Student: The target is the NifB/NifX family molybdenum-iron cluster-binding protein from Gudongella oleilytica: MRIGIPAEVKDINGPVSNNFGRTQYYFIYDDSNENYEFISNDAANSQGGAGVKAAQLVVDSKAEIVITPQLGENAAAVLNAANVQIYKCEDGTLMENIKLLKDGRLTLLSSIHKGYHGH

The starting nanobody, numbered sequentially along the chain, is: DVQLVESGGGLVQPGGSLRLSCAASGDIKRFPKLGWYRQAPGKQRELVATILGNGNTKYADSVKGRFTISRDNAKNTVYLQMNSLRPEDTAVYYCNAQRPRLSGSGADYWGQGTLVTVSS

Predicted starting complex, target first:
């Protein structure tokens, strides 16, 4: 499975970005071979629709799981339509969150969108 | 670890209804997929229904339109509403909680089952 996490810097020991739609990069980790890449987020400076564009970029990178601190309704709609599993990140690095996920320590981000607005 | 305990099974006449509950001892938001399986005497365990974290559901063809899976995250409970029951629905029903399919992930969690008997 491939896992996508918003990141501001290209460092596997760096923090998770708080802004899914306008983060600079997505950390894409491939659990099957433990390879990874950082992809640039072309939507980071978009005038509008950043959440949709960013979510589509993550889907197009073949991510099946997303770990994020928060997620806007529009980005969530795109990820949910692709059946991407959405987990709430914990404090820590990109790789610490991968370990927490594999250990079963993360929980799915709430499916209630009315109180959740990320941009 | 999480324990799953099913309840609500029993004897019911054909055409009747039952509602099964699966109470989890932990947070069911840990699991991307929750489900109900059943095993009739002398048969293999088969999928009945699944529900994803996003709310999407899937049903076996034999139960589609008659059964409804749901979840209540606040109560850590999964439900199976069974309507228009038939004798062939007679089985032990098991709750299942699936972990993400990652290297180093543990096995799925299963309940001990609840018996449903549909008979005149």
């Amino acid at each position: 499975m491939r896992i996508g996490i918003p990141a501001e810097v290209k460092d596997i020991n760096g923090p998770v970005s708080n802004n899914f739609g306008r983060t600079q990069y997505y950390f894409i980790y491939d659990d099957s071979n433990e390879n990874y890449e950082f992809i640039s987020n072309d939507a980071a400076n978009s005038q509008g629709g950043a959440g949709v564009k960013a979510a589509q970029l993550v889907v197009d990178s073949k991510a099946e799981i997303v770990i994020t601190p928060q997620l806007g309704e529009n980005a969530a709609a795109v990820l949910n339509a692709a059946n991407v599993q959405i987990y709430k990140c914990e404090d820590g690095t990109l790789m610490e969150n991968i370990k927490l996920l594999k250990d079963g320590r993360l929980t799915l981000l709430s499916s209630i969108h009315k109180g959740y607005h990320g941009h | 670890d999480v324990q799953l305990v099913e309840s609500g099974g029993g004897l019911v006449q054909p055409g009747g209804s039952l509602r099964l509950s699966c109470a989890a001892s932990g947070d069911i938001k840990r699991f991307p997929k929750l489900g109900w399986y059943r095993q009739a005497p002398g048969k293999q365990r088969e999928l009945v229904a699944t529900i994803l974290g996003n709310g999407n559901t899937k049903y076996a063809d034999s139960v589609k339109g008659r059964f409804t899976i749901s979840r209540d995250n606040a109560k850590n409970t999964v439900y199976l509403q069974m309507n228009s029951l038939r004798p062939e629905d007679t089985a032990v029903y098991y709750c299942n909680a699936q972990r993400p399919r990652l290297s180093g992930s543990g096995a799925d969690y299963w309940g001990q089952g609840t018996l449903v008997t549909v008979s005149s």

All structures and binding outcomes here are computed predictions, not measurements. What does F31M do?

Tutor: Computed binding goes down sharply. Phe31, in CDR1, only grazes the target's Leu108, yet methionine leaves no reliable docking pose. So light a contact does not explain this, though the ring may support the loop's shape.

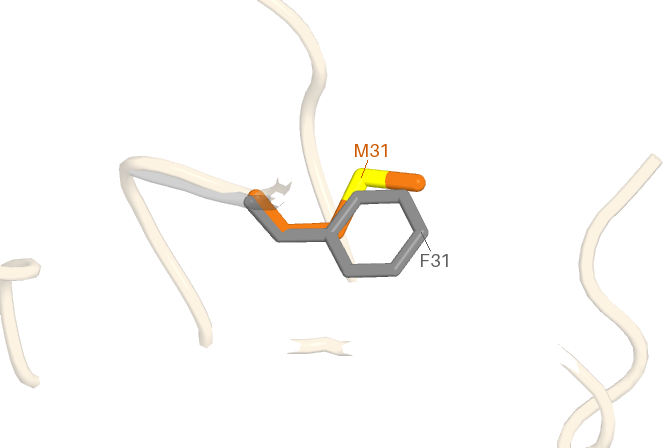
F31M, with no target residue close enough to draw; close-ups show old side chains gray, new ones orange and target residues blue. Only one of the repeated predictions is pictured each time, with dashes for its possible hydrogen bonds; the text follows the consensus of the predictions, so the two can differ.

Student: What about K29M, S103R and S105G together?

Tutor: Computed binding goes up, making this variant the current lead. Met29 keeps the backbone hydrogen bond to the target's Leu108 and adds hydrophobic packing against it. In CDR3, Arg103 gives up serine's side-chain bonds to the target's Asp31 and Lys102, but keeps a backbone bond to Asp31, lies against Asp31 and Ser32, and bonds to Ser32's backbone. Position 105 still just brushes Lys102. No one mutation can take the credit.

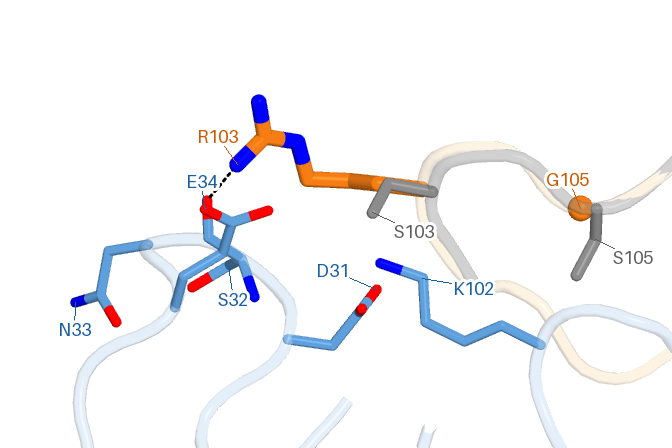
S103R and S105G near target Asp31, Ser32 and Lys102.

Student: And L52F, in CDR2?

Tutor: It sends computed binding far down. Leu52 rests on the target's Asn83, while phenylalanine also reaches Gln85, and the pose shifts. The larger ring may not fit this lead's arrangement.

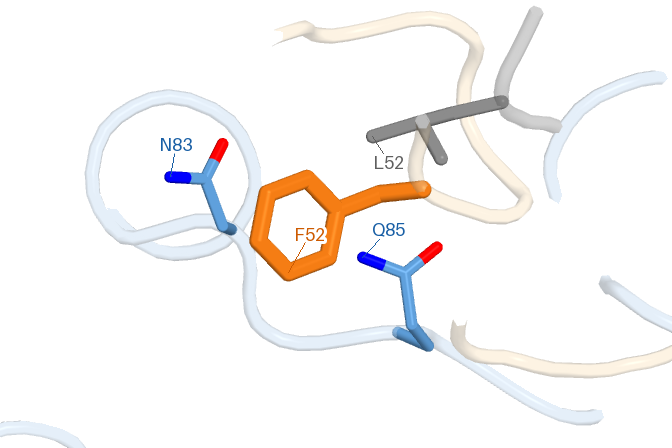
L52F beside target Asn83 and Gln85.

Student: How do R101Y and G104N fare?

Tutor: Computed binding drops. Before and after, these CDR3 positions only skim the target's Met1 and Lys102, respectively, so the contacts offer no explanation.

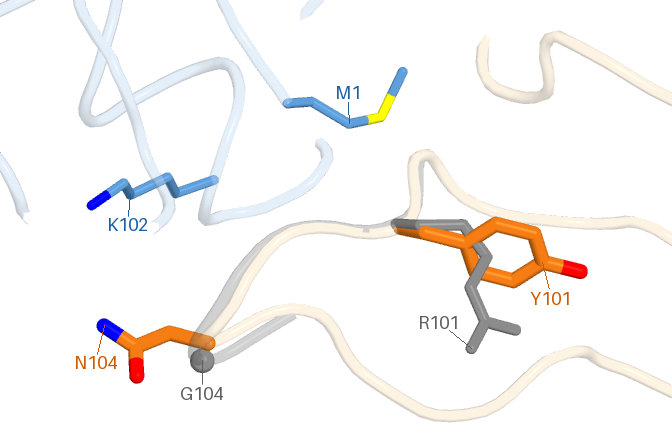
R101Y and G104N near target Met1 and Lys102.

Student: What happens with N54Y?

Tutor: Computed binding goes down. Asn54, in CDR2, packs against the target's Asn80. Tyrosine adds packing with Ile86 and Leu108 and hydrogen bonds to the backbones of Ile86 and Leu109. The binder's Asn56 and Arg101 gain contacts too, so the decline has no evident cause.

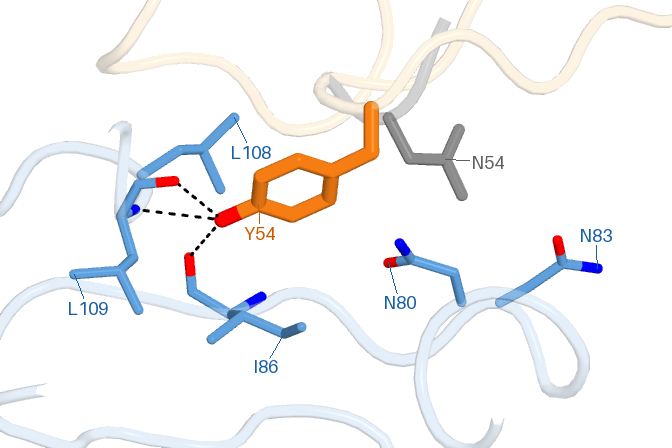
N54Y among target Asn80, Ile86, Leu108 and Leu109.

Student: And R99L, in CDR3?

Tutor: Computed binding holds about level, so the current lead stays. Arg99 hardly meets the target, whereas leucine settles against its Gly104. The binder's Arg30 and Pro100 also pick up contacts with the target's Tyr87, without a net benefit.

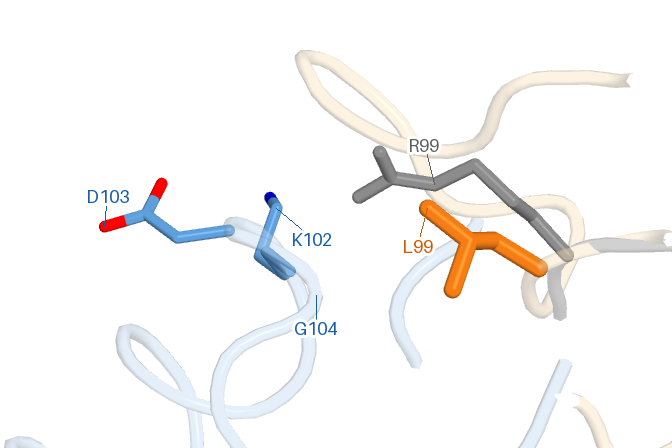
R99L near target Lys102, Asp103 and Gly104.

Student: What about M29S, L102F and R103S?

Tutor: Computed binding falls steeply, and no dependable pose emerges. Three contact points change at once: Met29 on the target's Leu108, Leu102 among its Met1, Asp31, Leu101 and Lys102, and Arg103 along its Asp31 and Ser32. The serines offer less packing surface and the ring needs more room, but their effects cannot be separated.

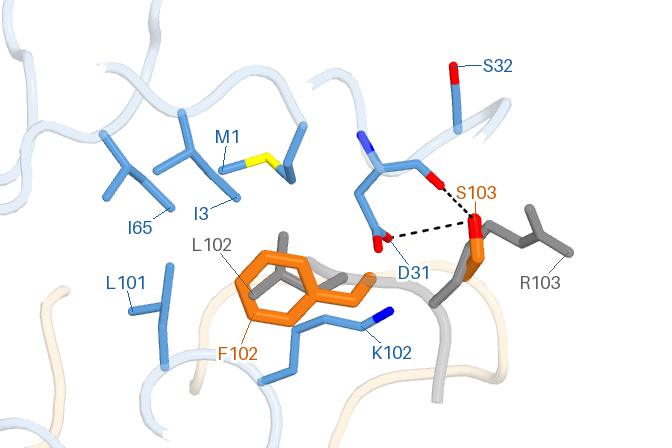
L102F and R103S around target Met1, Asp31, Ser32, Leu101 and Lys102.

Student: Suppose CDR1 takes M29L and P32E.

Tutor: Down goes computed binding. Leu29 preserves methionine's contacts with the target's Leu108 and adds Thr107, while Glu32 lies against the target's Gln85 as proline did. Losing proline's rigidity or adding a charge might matter, but the contacts do not settle it.

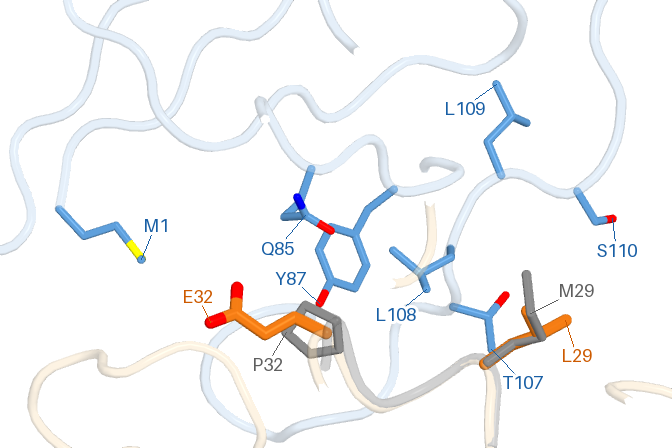
M29L and P32E near target Gln85, Thr107 and Leu108.

Student: What do G53Y and R101F do?

Tutor: They bring computed binding down heavily, leaving no convincing pose. Gly53, in CDR2, only brushed the target's Leu108 and Tyr116, and Arg101 its Met1. A ring may not fit where glycine sat, though either mutation could be responsible.

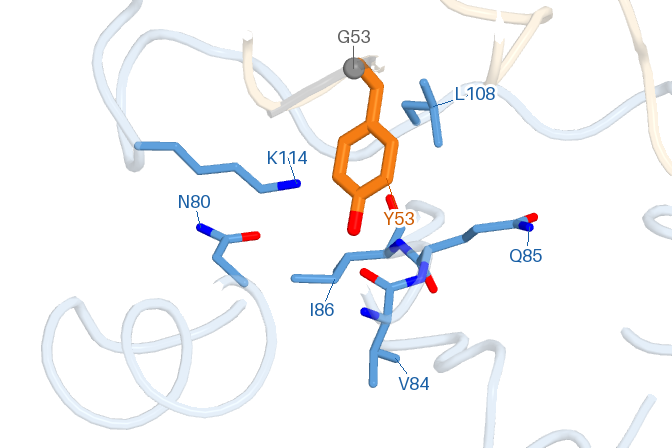
G53Y laid onto the earlier design's pose, near target Asn80, Gln85, Ile86 and Leu108.

Student: And G55K?

Tutor: Computed binding goes down a long way. Gly55 lightly touches the target's His117 and His119, while lysine finds no lasting partner. The pose moves, and the binder's Arg103 loses its bond to the target's Ser32. Perhaps CDR2 needs a backbone shape that glycine adopts easily.

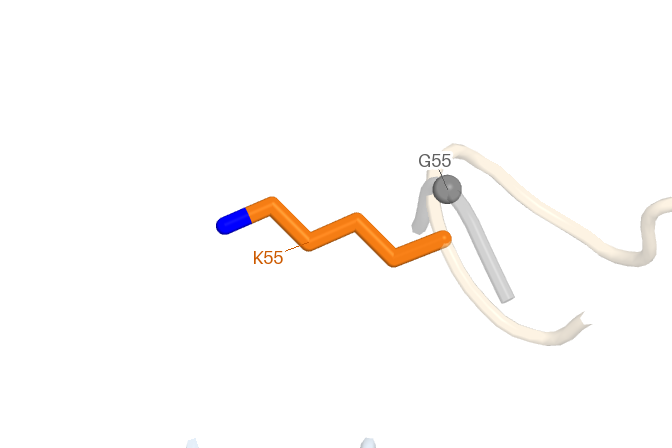
G55K, with no target residue close enough to draw.

Student: What about L102W?

Tutor: The drop in computed binding is large. Tryptophan keeps leucine's partners and reaches the target's Ile3 and Ile65, but neighboring Arg103 loses its bond to the target's Ser32. I infer that this largely hydrophobic site is selective about shape, and that the extra bulk disturbs the loop.

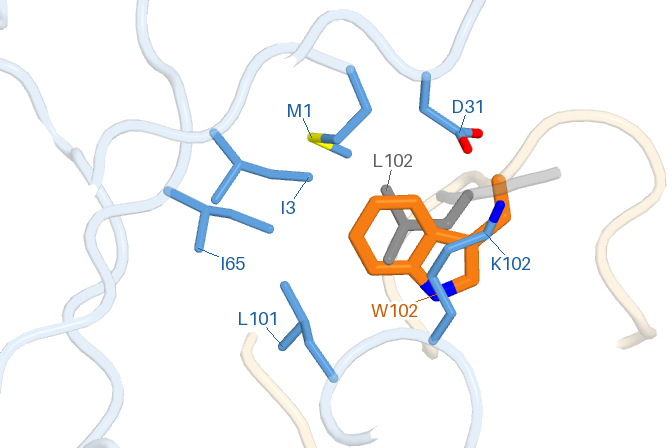
L102W among target Met1, Ile3, Asp31, Ile65, Leu101 and Lys102.

Student: How does N56K do?

Tutor: Computed binding is essentially unchanged, and the mutation is not kept. Lysine retains asparagine's hydrogen bond to the target's Asn83 and adds one to Asn80's backbone. Either hydrogen-bond donor seems to serve at this CDR2 position.

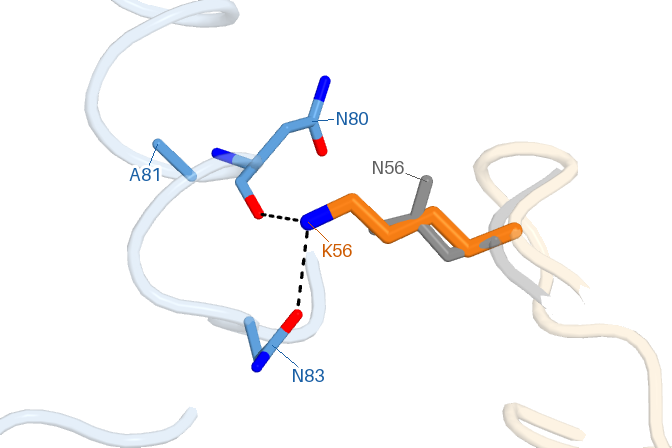
N56K near target Asn80 and Asn83.

Student: And L102I with R103G?

Tutor: Computed binding plunges, with no trustworthy pose. Isoleucine branches closer to the backbone than leucine and may fit the site by the target's Met1 and Leu101 poorly. Glycine removes the side chain lying along the target's Asp31 and Ser32. Either or both could matter.

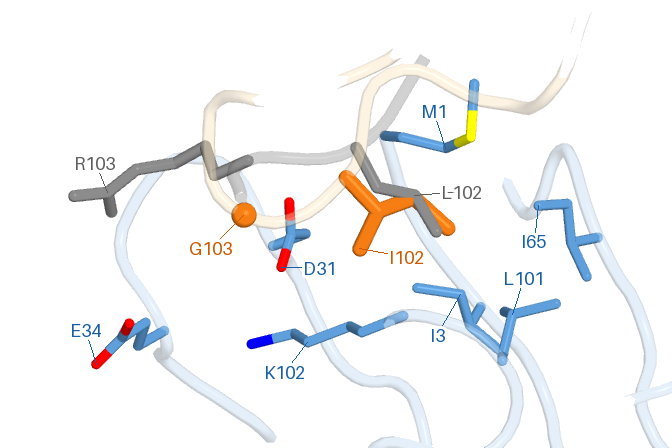
L102I and R103G near target Met1, Asp31, Leu101 and Lys102.

Student: What about P32Y with N54Y?

Tutor: This pair takes computed binding up and becomes the current lead. Pro32 met only the target's Gln85; Tyr32 also covers Met1 and Ile65 and makes a backbone bond to Tyr87. Tyr54 extends from the target's Asn80 to Gln85 and Ile86, bonding to the backbones of Ile86 and Leu109. The binder's Leu52 and Gly53 now engage Gln85 too. Since N54Y alone lowered computed binding, Tyr32 appears important, either itself or by helping CDR2 settle.

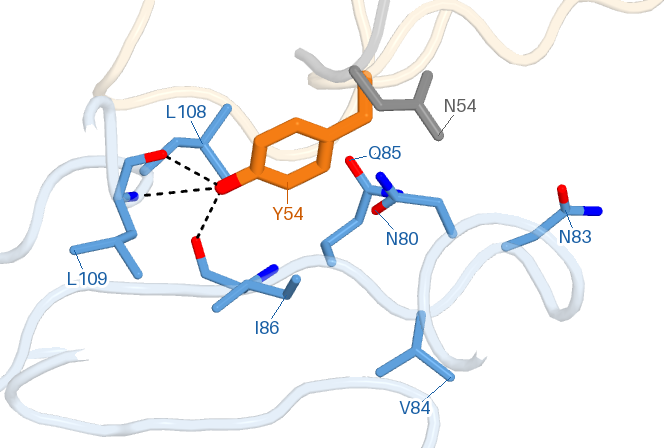
N54Y among target Asn80, Gln85, Ile86 and Leu109.

Student: What does R99L do on this lead?

Tutor: Computed binding goes up, and Leu99 joins the current lead. Leucine again turns a glancing contact with the target's Gly104 into packing, and the binder's Arg30 gains a backbone bond to the target's Tyr87. Both changes appeared earlier without benefit, so their value seems to depend on the surrounding residues.

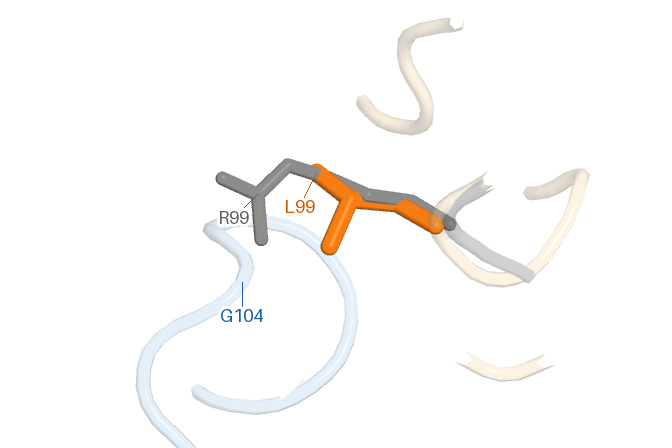
R99L beside target Gly104.

Student: And L52F on this lead?

Tutor: It raises computed binding and is carried forward. Leu52 already touches both Asn83 and Gln85 on the target, and phenylalanine keeps those partners. With CDR2 now seated against Gln85, the flat ring can plausibly cover these amide side chains without the earlier shift in pose.

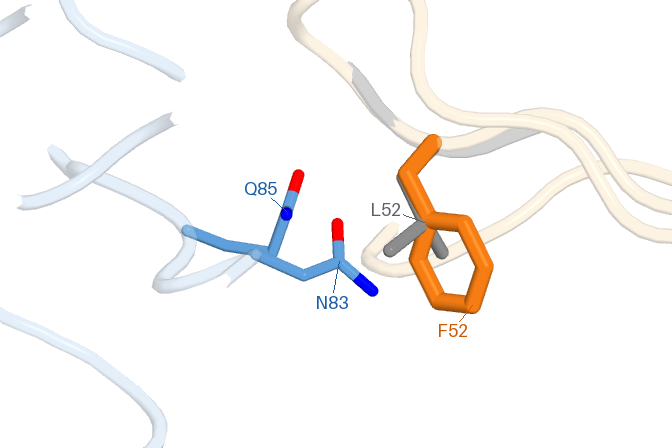
L52F against target Asn83 and Gln85.

Student: What happens with Y32D?

Tutor: Computed binding declines. Aspartate keeps the contact with the target's Gln85 and the backbone bond to Tyr87, but loses Met1 and Ile65. That suggests the ring's hydrophobic coverage matters, and a short, charged side chain cannot supply it.

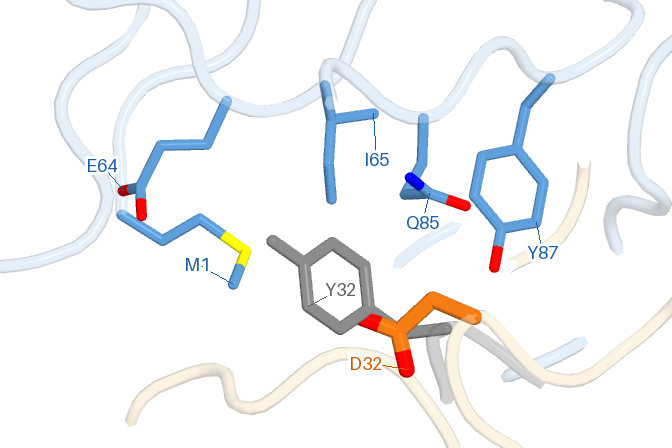
Y32D near target Met1, Ile65, Gln85 and Tyr87.

Student: And R103K?

Tutor: There is little change in computed binding, so arginine stays. Lysine keeps the backbone bonds to the target's Asp31 and Lys102 and the bond to Ser32's backbone, while its packing moves from Asp31 and Glu34 to Ser32. Either long, positive side chain seems to suit this acidic patch.

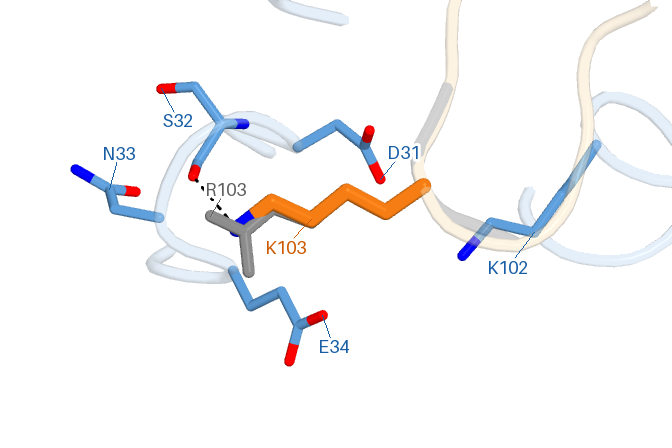
R103K near target Asp31, Ser32, Glu34 and Lys102.

Student: What about M29L, Y54N and R103S?

Tutor: Computed binding goes down. Leu29 keeps the backbone bond to the target's Leu108, but its packing moves from Leu108 and Ser110 to Thr107 and Ser111. Asn54 bonds to the target's Asn83 and Gln85 while giving up tyrosine's bonds to Ile86 and Leu109. Ser103 holds the target's Asp31 but loses Ser32, Glu34 and Lys102. The loss cannot be assigned to one mutation.

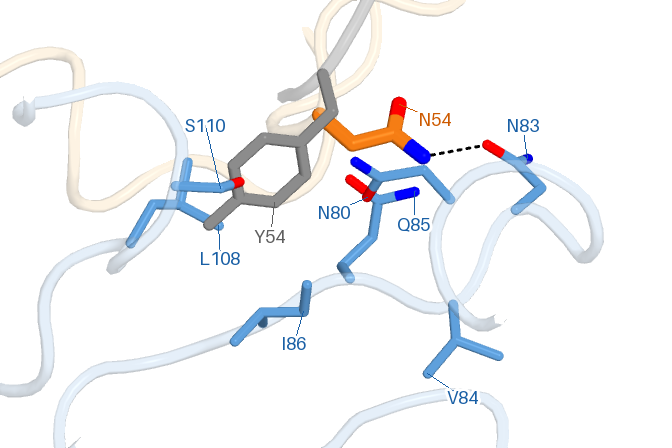
Y54N among target Asn80, Asn83, Gln85, Ile86 and Leu108.

Student: Which design comes out best overall?

Tutor: The one carrying K29M, P32Y, L52F, N54Y, R99L, S103R and S105G. Its computed binding is far above the start's, and its interface is predicted with confidence.

Its sequence is: DVQLVESGGGLVQPGGSLRLSCAASGDIMRFYKLGWYRQAPGKQRELVATIFGYGNTKYADSVKGRFTISRDNAKNTVYLQMNSLRPEDTAVYYCNAQLPRLRGGGADYWGQGTLVTVSS

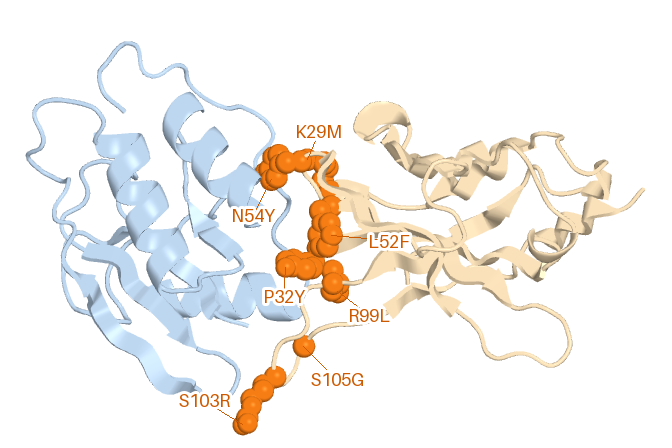
The whole final complex, with the target pale blue, the binder pale orange and side chains that differ from the start as orange spheres.

Student: So what does this target want from a binder?

Tutor: The predictions favor hydrophobic packing supported by hydrogen bonds to the target's backbone. In CDR1, that means Met29 on the target's Leu108 and a tyrosine at 32 covering its Met1, Ile65 and Gln85. In CDR2, they favor Phe52 and Tyr54 along the target's stretch from Asn80 to Ile86, with a hydrogen-bond donor at 56, though both rings appear only in improved variants that also carry Tyr32. In CDR3, they favor Leu99 against the target's Gly104, Pro100 on its Tyr87, leucine at 102 in the site by its Met1 and Leu101, and arginine or lysine at 103 beside its Asp31.

They argue against acidic residues at 32, tryptophan at 102, and replacing Phe31 with methionine or Gly55 with lysine, despite those two positions' faint contacts. Other changes at 102, and rings at 53 or 101, look risky but were tried only in combination. Extra contacts alone do not ensure better computed binding, and a mutation's effect can reverse once its neighbors change.